User: Which surface of this Nonomuraea anti-anti-sigma factor does the 68-residue minibinder cover?

Target: MTDNEHSGQTESPPDAPLQPADSPSDDFSVRVRIRGDVLLIELKGLLAGPSVDMLQMYVVSTLATHVSPKVIMDIDGVTLMDEAGLGVLRTATYRAREAGGRLVIAGGHRLLDADVNGLERAATISDAFSGLNASGGTASS

Starting binder: PPSRRERLLARLRALRRLPRLTRSEFREFLSIYRRYLRLVAEDRAAGEDVEVEIELPQRFNFEEDEAQ

Predicted structure:
């Protein structure tokens, strides 16, 4: 008995697009860069629908590998974000703190209202990096 | 000869080059990704300067993997 009888996956010819469009790409990309003790996660494209679930899995995997993680999530390349996407950013912020570290959202001023809560934000990657380095030396008084 | 960390990174990049990942390939990717990040963290704690860039997969065909 084989489950290979579903080999007809190529049965539907795709409709060719009638015109190229400058519509938002349905591509969503995540790039990870490591610089010193900071992990920079750069997002581009649409943070909505299935890309939200994908980002959630990447965030969980990334944070699970670090004690006191220092993470910058750069969202300046995100073109659109739904409520679920915002929820993942909030969850990521909380999980980093639970692990004894921090996750700072860089950019995204066009996507996020000034009064949004549940996030730690910086205007730029440079600002986020400076803030993380300063807090790394903070002794409780 | 390539180190363990270099071998894991090469595998991550090989999986990333697939046009779409099945569910099992994505599970493999995440497993290797976590192992890779742990090795990076260990090597950095030992004083090694690690700079790396990894593009993560964003296209999947989980239906095909479930049909098997």
């Amino acid at each position: 008995m084989t489950d290979n009888e579903h080999s007809g996956q190529t049965e539907s010819p795709p409709d060719a697009p009638l015109q190229p469009a400058d519509s938002p790409s349905d591509d969503f990309s995540v790039r990870v860069r490591i610089r010193g003790d900071v992990l920079l996660i750069e997002l581009k494209g649409l943070l909505a629908g299935p890309s939200v679930d994908m980002l959630q899995m990447y965030v969980v995997s990334t944070l699970a590998t670090h004690v006191s993680p220092k993470v910058i999530m750069d969202i300046d390349g995100v073109t659109l974000m739904d409520e679920a996407g915002l929820g993942v950013l909030r969850t990521a912020t909380y999980r980093a703190r639970e692990a004894g570290g921090r996750l700072v959202i860089a950019g995204g001023h066009r996507l996020l209202d000034a009064d949004v809560n549940g996030l730690e934000r910086a205007a730029t990657i440079s600002d986020a990096f400076s803030g993380l380095n300063a807090s790394g030396g903070t002794a409780s008084s | 000869p390539p180190s363990r960390r270099e071998r894991l990174l090469a595998r991550l990049r090989a999986l990333r080059r697939l046009p779409r990942l099945t569910r099992s390939e994505f599970r493999e990717f995440l497993s290797i990704y976590r192992r890779y990040l742990r090795l990076v963290a260990e090597d950095r704690a030992a004083g090694e300067d690690v700079e790396v860039e990894i593009e993560l997969p964003q296209r999947f065909n989980f239906e095909e993997d479930e049909a098997q």

Advisor: It covers a strand edge and the neighboring helix. The binder's strand pairs with the target backbone from Val30 to Ile34, while its second helix lies against target Met57, Tyr58, Ser61, Thr62 and Thr65. All structures and outcomes here are model predictions, plausible but untested. Each mutant is compared with the template, the best design so far.

User: What do p.Leu30Tyr and p.Leu56Ala do together?

Advisor: They are predicted to destabilize the complex greatly. In the second helix, Tyr30 keeps leucine's contact with target Tyr58 and adds hydrogen bonds to Ser61 and the Met57 backbone. In the loop after the strand, Ala56 retains the backbone bond but loses leucine's packing against target Val30 and Val32. The binder shifts, and either mutation could be responsible.

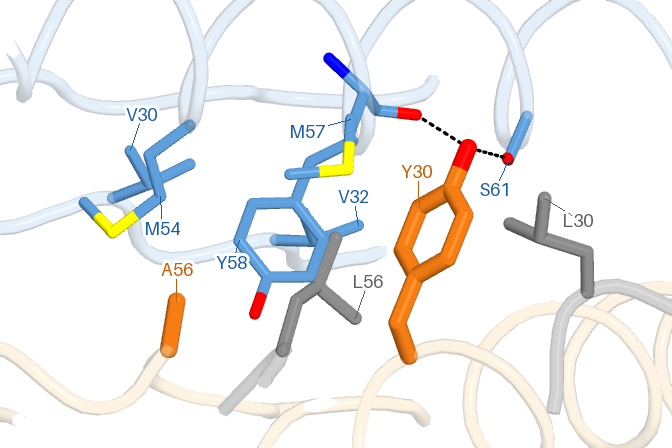
Mutations p.Leu30Tyr and p.Leu56Ala, old side chains gray and new ones orange, with target Val30, Val32, Met57, Tyr58 and Ser61 in blue. Throughout, dashed lines are the polar contacts of just the one model drawn; the text goes by what most predictions agree on, which may be fewer bonds.

User: And p.Leu56Met alone?

Advisor: It ranks better and becomes the template. Like leucine, methionine touches target Val30, Val32 and Tyr58 and keeps the backbone bond to Val30. The contacts don't explain the gain, though an unbranched, flexible chain may fit this hydrophobic patch more comfortably.

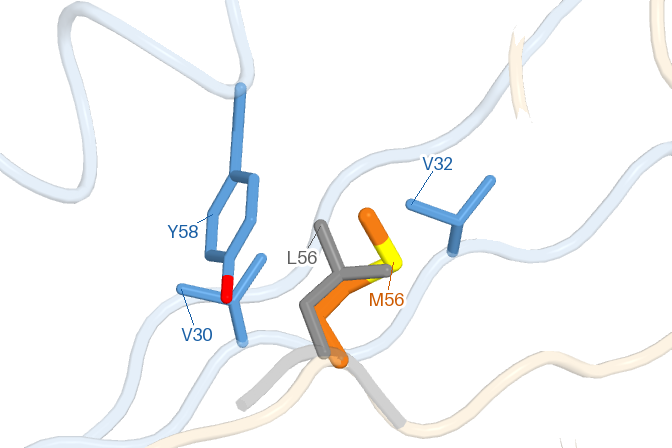
Mutation p.Leu56Met with target Val30, Val32 and Tyr58.

User: What about p.Met56Trp?

Advisor: Predicted affinity falls sharply. Tryptophan keeps methionine's partners and also reaches target Leu55, but binder Leu37 loses target Leu39 and Thr62. The rigid ring probably takes up too much room, disturbing the helix's fit.

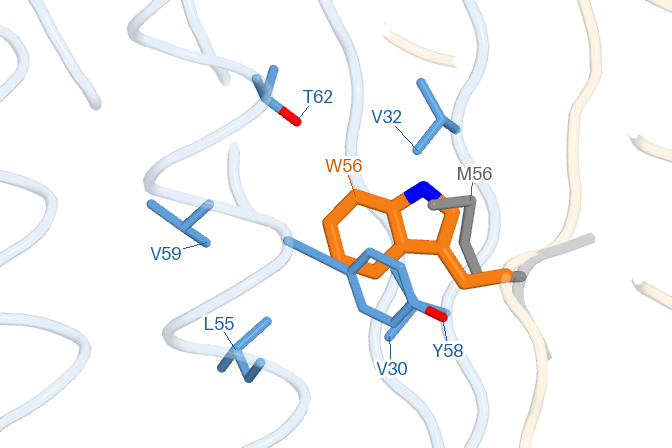
Mutation p.Met56Trp with target Val30, Val32, Leu55 and Tyr58.

User: How does p.Leu37Val fare, in the second helix?

Advisor: It comes out behind in the prediction. Leucine reaches target Leu39 and Thr62, whereas valine meets only Thr65. It seems too short to span the gap.

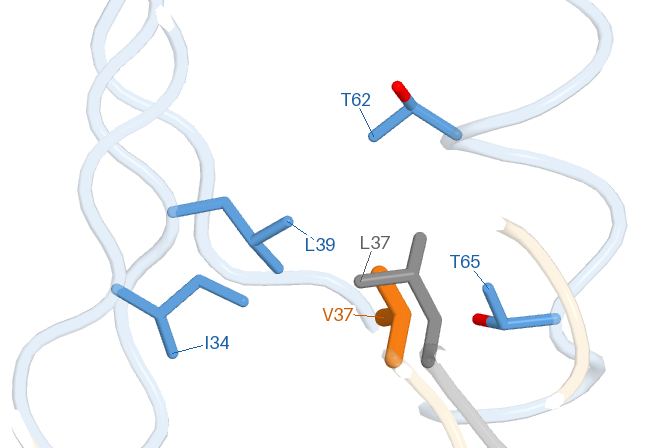
Mutation p.Leu37Val with target Leu39, Thr62 and Thr65.

User: And p.Val40Ala, a turn further along?

Advisor: Predicted binding is about unchanged, so the template stays. Valine rests against target Ile34, which alanine only grazes. Binder Arg44 and Val50 now touch Ile34, perhaps compensating.

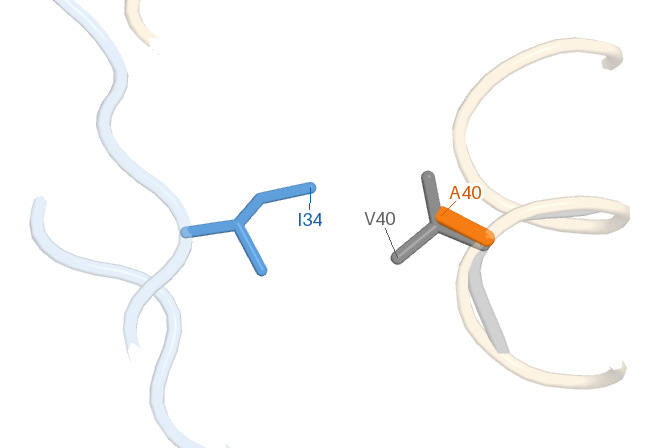
Mutation p.Val40Ala with target Ile34, the old binder overlaid on the new pose.

User: What happens with p.Tyr33Thr plus p.Val52Tyr?

Advisor: The mutant ranks far worse. In the template, helix residue Tyr33 lies against target Ser61 and hydrogen-bonds to Thr62, while strand residue Val52 pairs with and touches target Ile34. The mutant cannot be placed reliably, so its contacts are unknown. Losing a ring or crowding the strand could each be the cause.

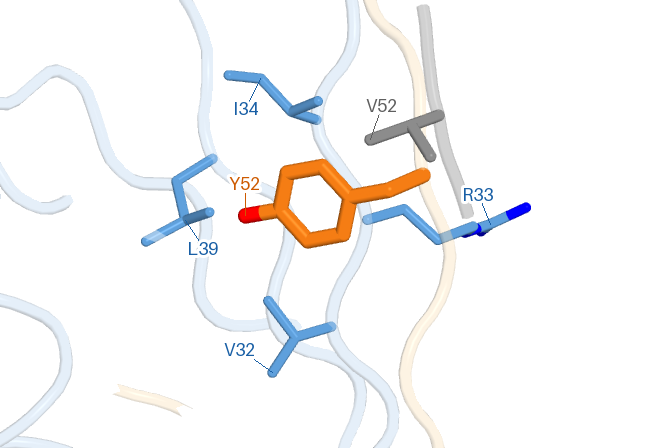
Mutation p.Val52Tyr with target Val32, Arg33, Ile34 and Leu39.

User: What does p.Leu30Phe do?

Advisor: It is predicted to diminish binding substantially. Phenylalanine adds target Met57 and Ser61 to leucine's Tyr58 contact, but binder Phe26 loses Tyr58 and binder Leu37 loses Leu39. The ring apparently gains its contacts at its neighbors' expense.

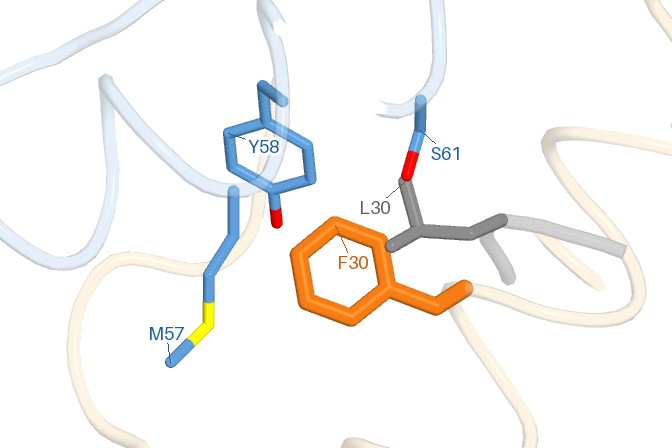
Mutation p.Leu30Phe with target Met57, Tyr58 and Ser61.

User: And p.Ile54Asn, in the strand?

Advisor: This mutant lands far behind in the prediction. Asparagine keeps isoleucine's backbone pairing with target Val32 and adds hydrogen bonds to Tyr58, yet the binder moves and its Tyr33 and Arg34 lose interactions with target Ser61. Isoleucine may help seat the strand, since β-branched residues suit strands better than asparagine does.

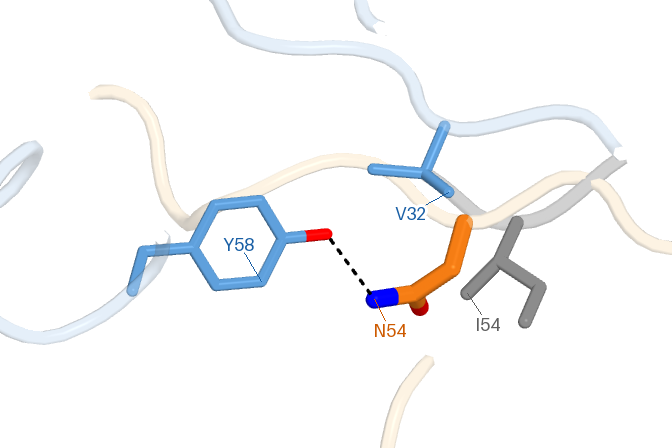
Mutation p.Ile54Asn with target Val32 and Tyr58.

User: How about p.Leu30Arg?

Advisor: Predicted affinity drops steeply. Arginine gives up leucine's contact with target Tyr58 and merely brushes Ser61. A long, charged chain seems a poor substitute for compact hydrophobic packing against that ring.

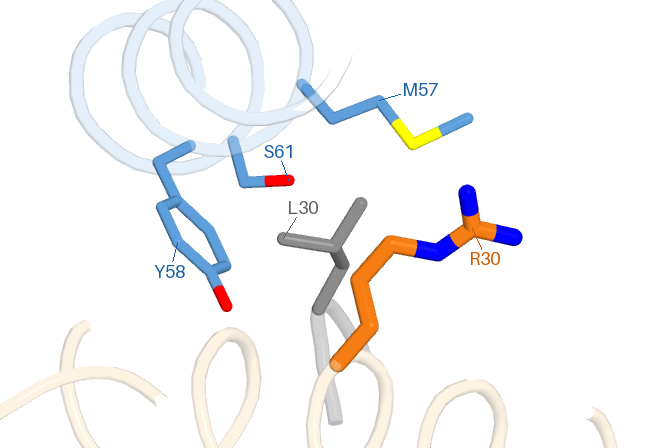
Mutation p.Leu30Arg with target Met57, Tyr58 and Ser61.

User: What comes of p.Arg34Trp, in the same helix?

Advisor: It is predicted to destabilize the complex. Arginine hydrogen-bonds to target Ser61, while tryptophan instead bonds to the Ala64 backbone and leans on Ala64 and Thr65. The binder settles differently, losing its Leu37 contact with target Leu39 and its Val40 contact with Ile34. The Ser61 bond may help position the helix.

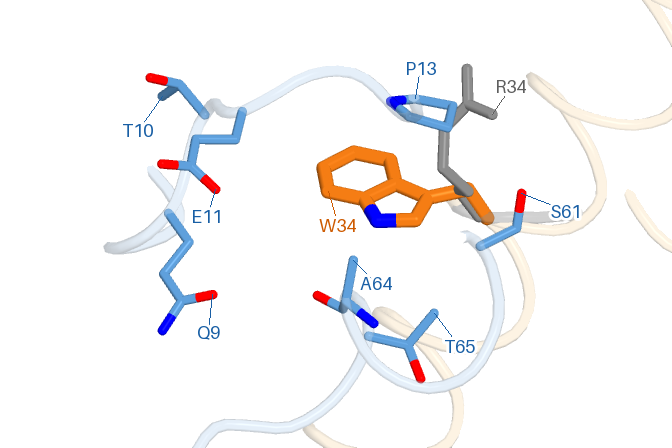
Mutation p.Arg34Trp with target Ser61, Ala64 and Thr65, the old binder overlaid on the new pose.

User: And p.Arg17Ala with p.Phe60Lys?

Advisor: The pair ranks about level, and neither mutation is kept. Position 17, in the first helix, has no lasting target contact either way. Loop residue 60 trades target Met54 for Asp26, a plausible partner for a positive lysine. Both positions look tolerant, although opposing effects could cancel.

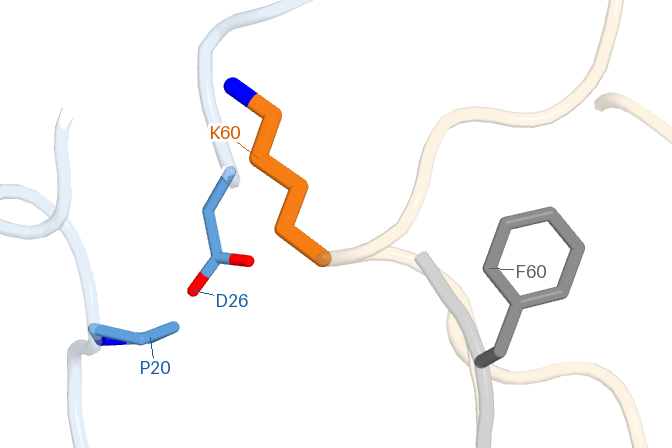
Mutation p.Phe60Lys with target Pro20 and Asp26, the old binder overlaid on the new pose.

User: What if p.Phe60Lys accompanies p.Pro57Arg?

Advisor: That is predicted to diminish binding severely. The backbone of loop residue Pro57 hydrogen-bonds to target Tyr58. Arg57 loses this bond and touches Ser29, Lys60 leaves Met54 and hardly reaches Asp26, and the binder is displaced. Since Lys60 is tolerated in the previous mutant, Arg57 is the likelier cause.

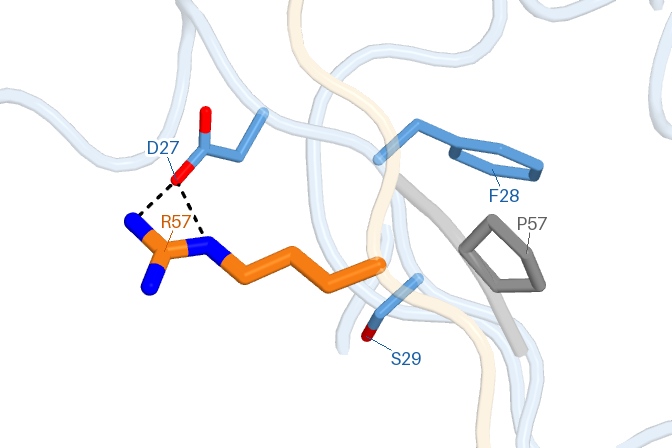
Mutation p.Pro57Arg with target Asp27, Phe28 and Ser29, the old binder overlaid on the new pose.

User: How do p.Tyr33Leu and p.Arg59Pro fare?

Advisor: Together they rank much worse. Leu33 has no hydroxyl to bond with target Thr62, and leaves it and Ser61 for Tyr58. In the loop, Pro59 touches target Phe28 but forfeits arginine's salt bridge to Asp26. The binder moves, and the two polar losses cannot be weighed separately.

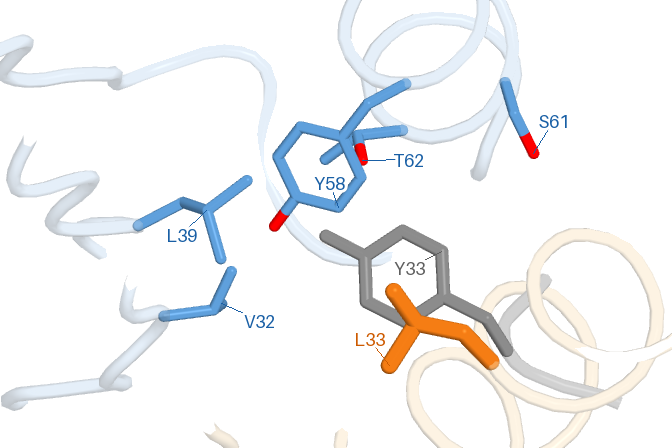
Mutation p.Tyr33Leu with target Tyr58, Ser61 and Thr62.

User: What about p.Arg44Val with p.Glu55Asp?

Advisor: They are predicted to boost binding, and this mutant becomes the template. Helix residue Val44 still touches target Gly36 and Asp37, without arginine's hydrogen bond to the Gly36 backbone. Strand residue Asp55 loses glutamate's packing against target Arg31 but preserves the salt bridge. Binder Val50 now meets Ile34 and forms a backbone bond with Gly36, and binder Leu37 regains Thr65. Extended strand pairing may explain the gain, but neither mutation can be credited alone.

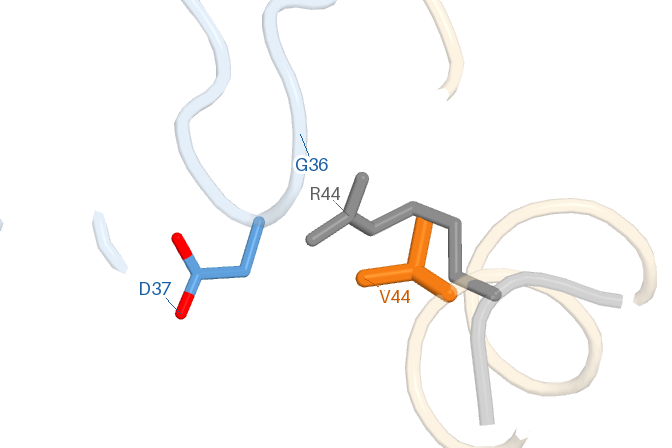
Mutation p.Arg44Val with target Gly36 and Asp37.

User: And p.Leu30Val with p.Leu37Asn?

Advisor: Predicted affinity falls. Val30 loses target Tyr58 and only skims Ser61. Asn37 keeps target His66 but gives up Leu39, Thr62 and Thr65. Both replacements probably leave the helix less well packed, in unknown proportions.

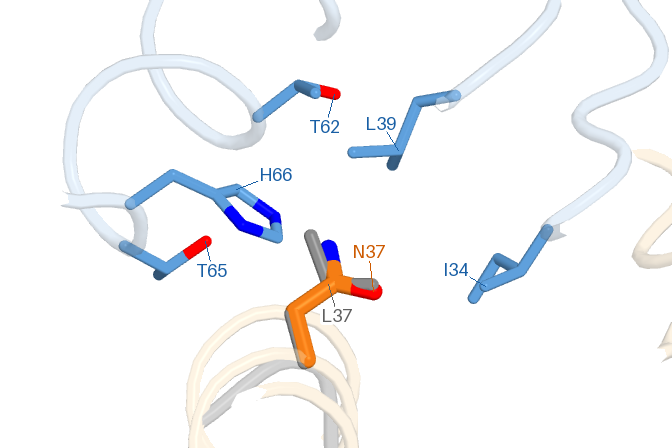
Mutation p.Leu37Asn with target Leu39, Thr62, Thr65 and His66, the old binder overlaid on the new pose.

User: What does p.Pro57Ala do?

Advisor: It is predicted to destabilize the complex markedly. The backbone bond to target Tyr58 disappears, and alanine scarcely meets Ser29 and Val30. The binder slides, and its Met56 loses packing against Val30. Because arginine also loses that bond, proline's rigid ring probably holds the loop in the shape needed to form it.

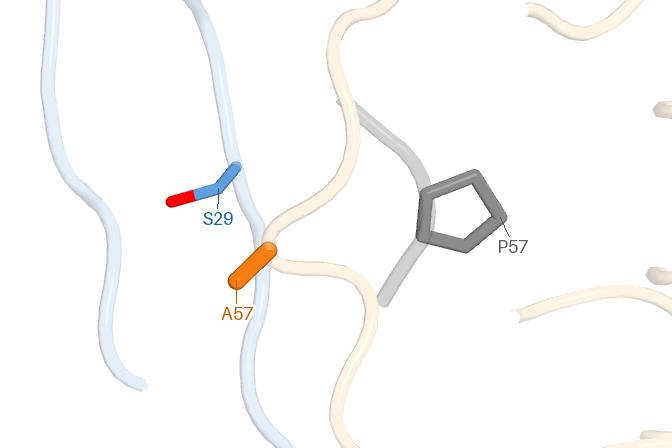
Mutation p.Pro57Ala with target Ser29, the old binder overlaid on the new pose.

User: And p.Leu37Phe together with p.Pro57Ala?

Advisor: The pair comes out far behind in the prediction. Phe37 keeps target Leu39 and Thr65 but exchanges Thr62 and His66 for Val32 and Ile34. Ala57 again lacks the Tyr58 bond, and in the altered pose binder Val50 and Val52 lose packing against Ile34. Ala57 alone incurs a large penalty, so phenylalanine's own effect is unclear.

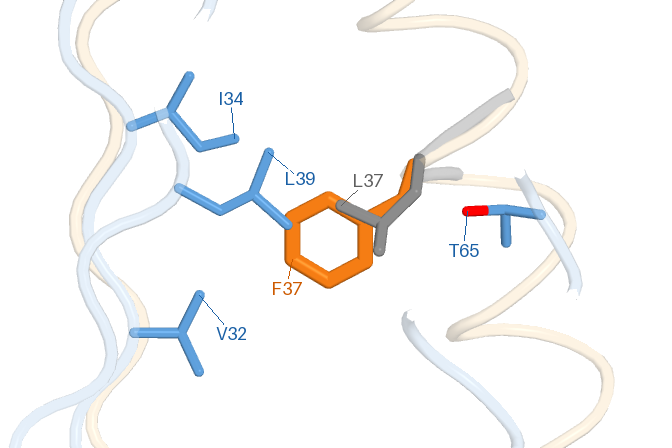
Mutation p.Leu37Phe with target Val32, Ile34, Leu39 and Thr65, the old binder overlaid on the new pose.

User: Which design is best overall?

Advisor: The one carrying p.Arg44Val, p.Glu55Asp and p.Leu56Met. It ranks far better than the start, with a confidently predicted interface.

Final binder: PPSRRERLLARLRALRRLPRLTRSEFREFLSIYRRYLRLVAEDVAAGEDVEVEIDMPQRFNFEEDEAQ

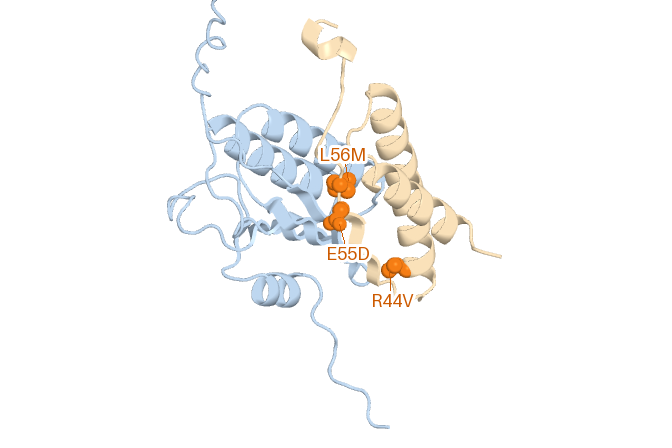
The final complex, target pale blue and binder pale orange, with side chains that differ from the start as orange spheres.

User: So what does this target want from a binder?

Advisor: The predictions favor backbone pairing along target Val30, Val32, Ile34 and Gly36, with isoleucine at binder position 54 and acidic residues at 53 and 55 facing target Arg31. After the strand, they favor flexible, hydrophobic Met56 against target Val30, Val32 and Tyr58, then Pro57 bonding to Tyr58 through its backbone.

On the binder's helix, they favor medium-sized hydrophobic side chains, Leu30 against target Tyr58 and Leu37 reaching Leu39 and Thr62. Between these, Arg34 and Tyr33 supply hydrogen bonds to target Ser61 and Thr62, though Tyr33 is never changed alone. Val44 and Asp55 are favored as a pair, while positions 17, 40 and 60 appear more forgiving.

The predictions argue against bulky rings at binder positions 30, 34 and 56, arginine at 30, a shorter side chain at 37, asparagine at 54 and replacing Pro57. New contacts seem to offer little when they unseat the rest of the interface.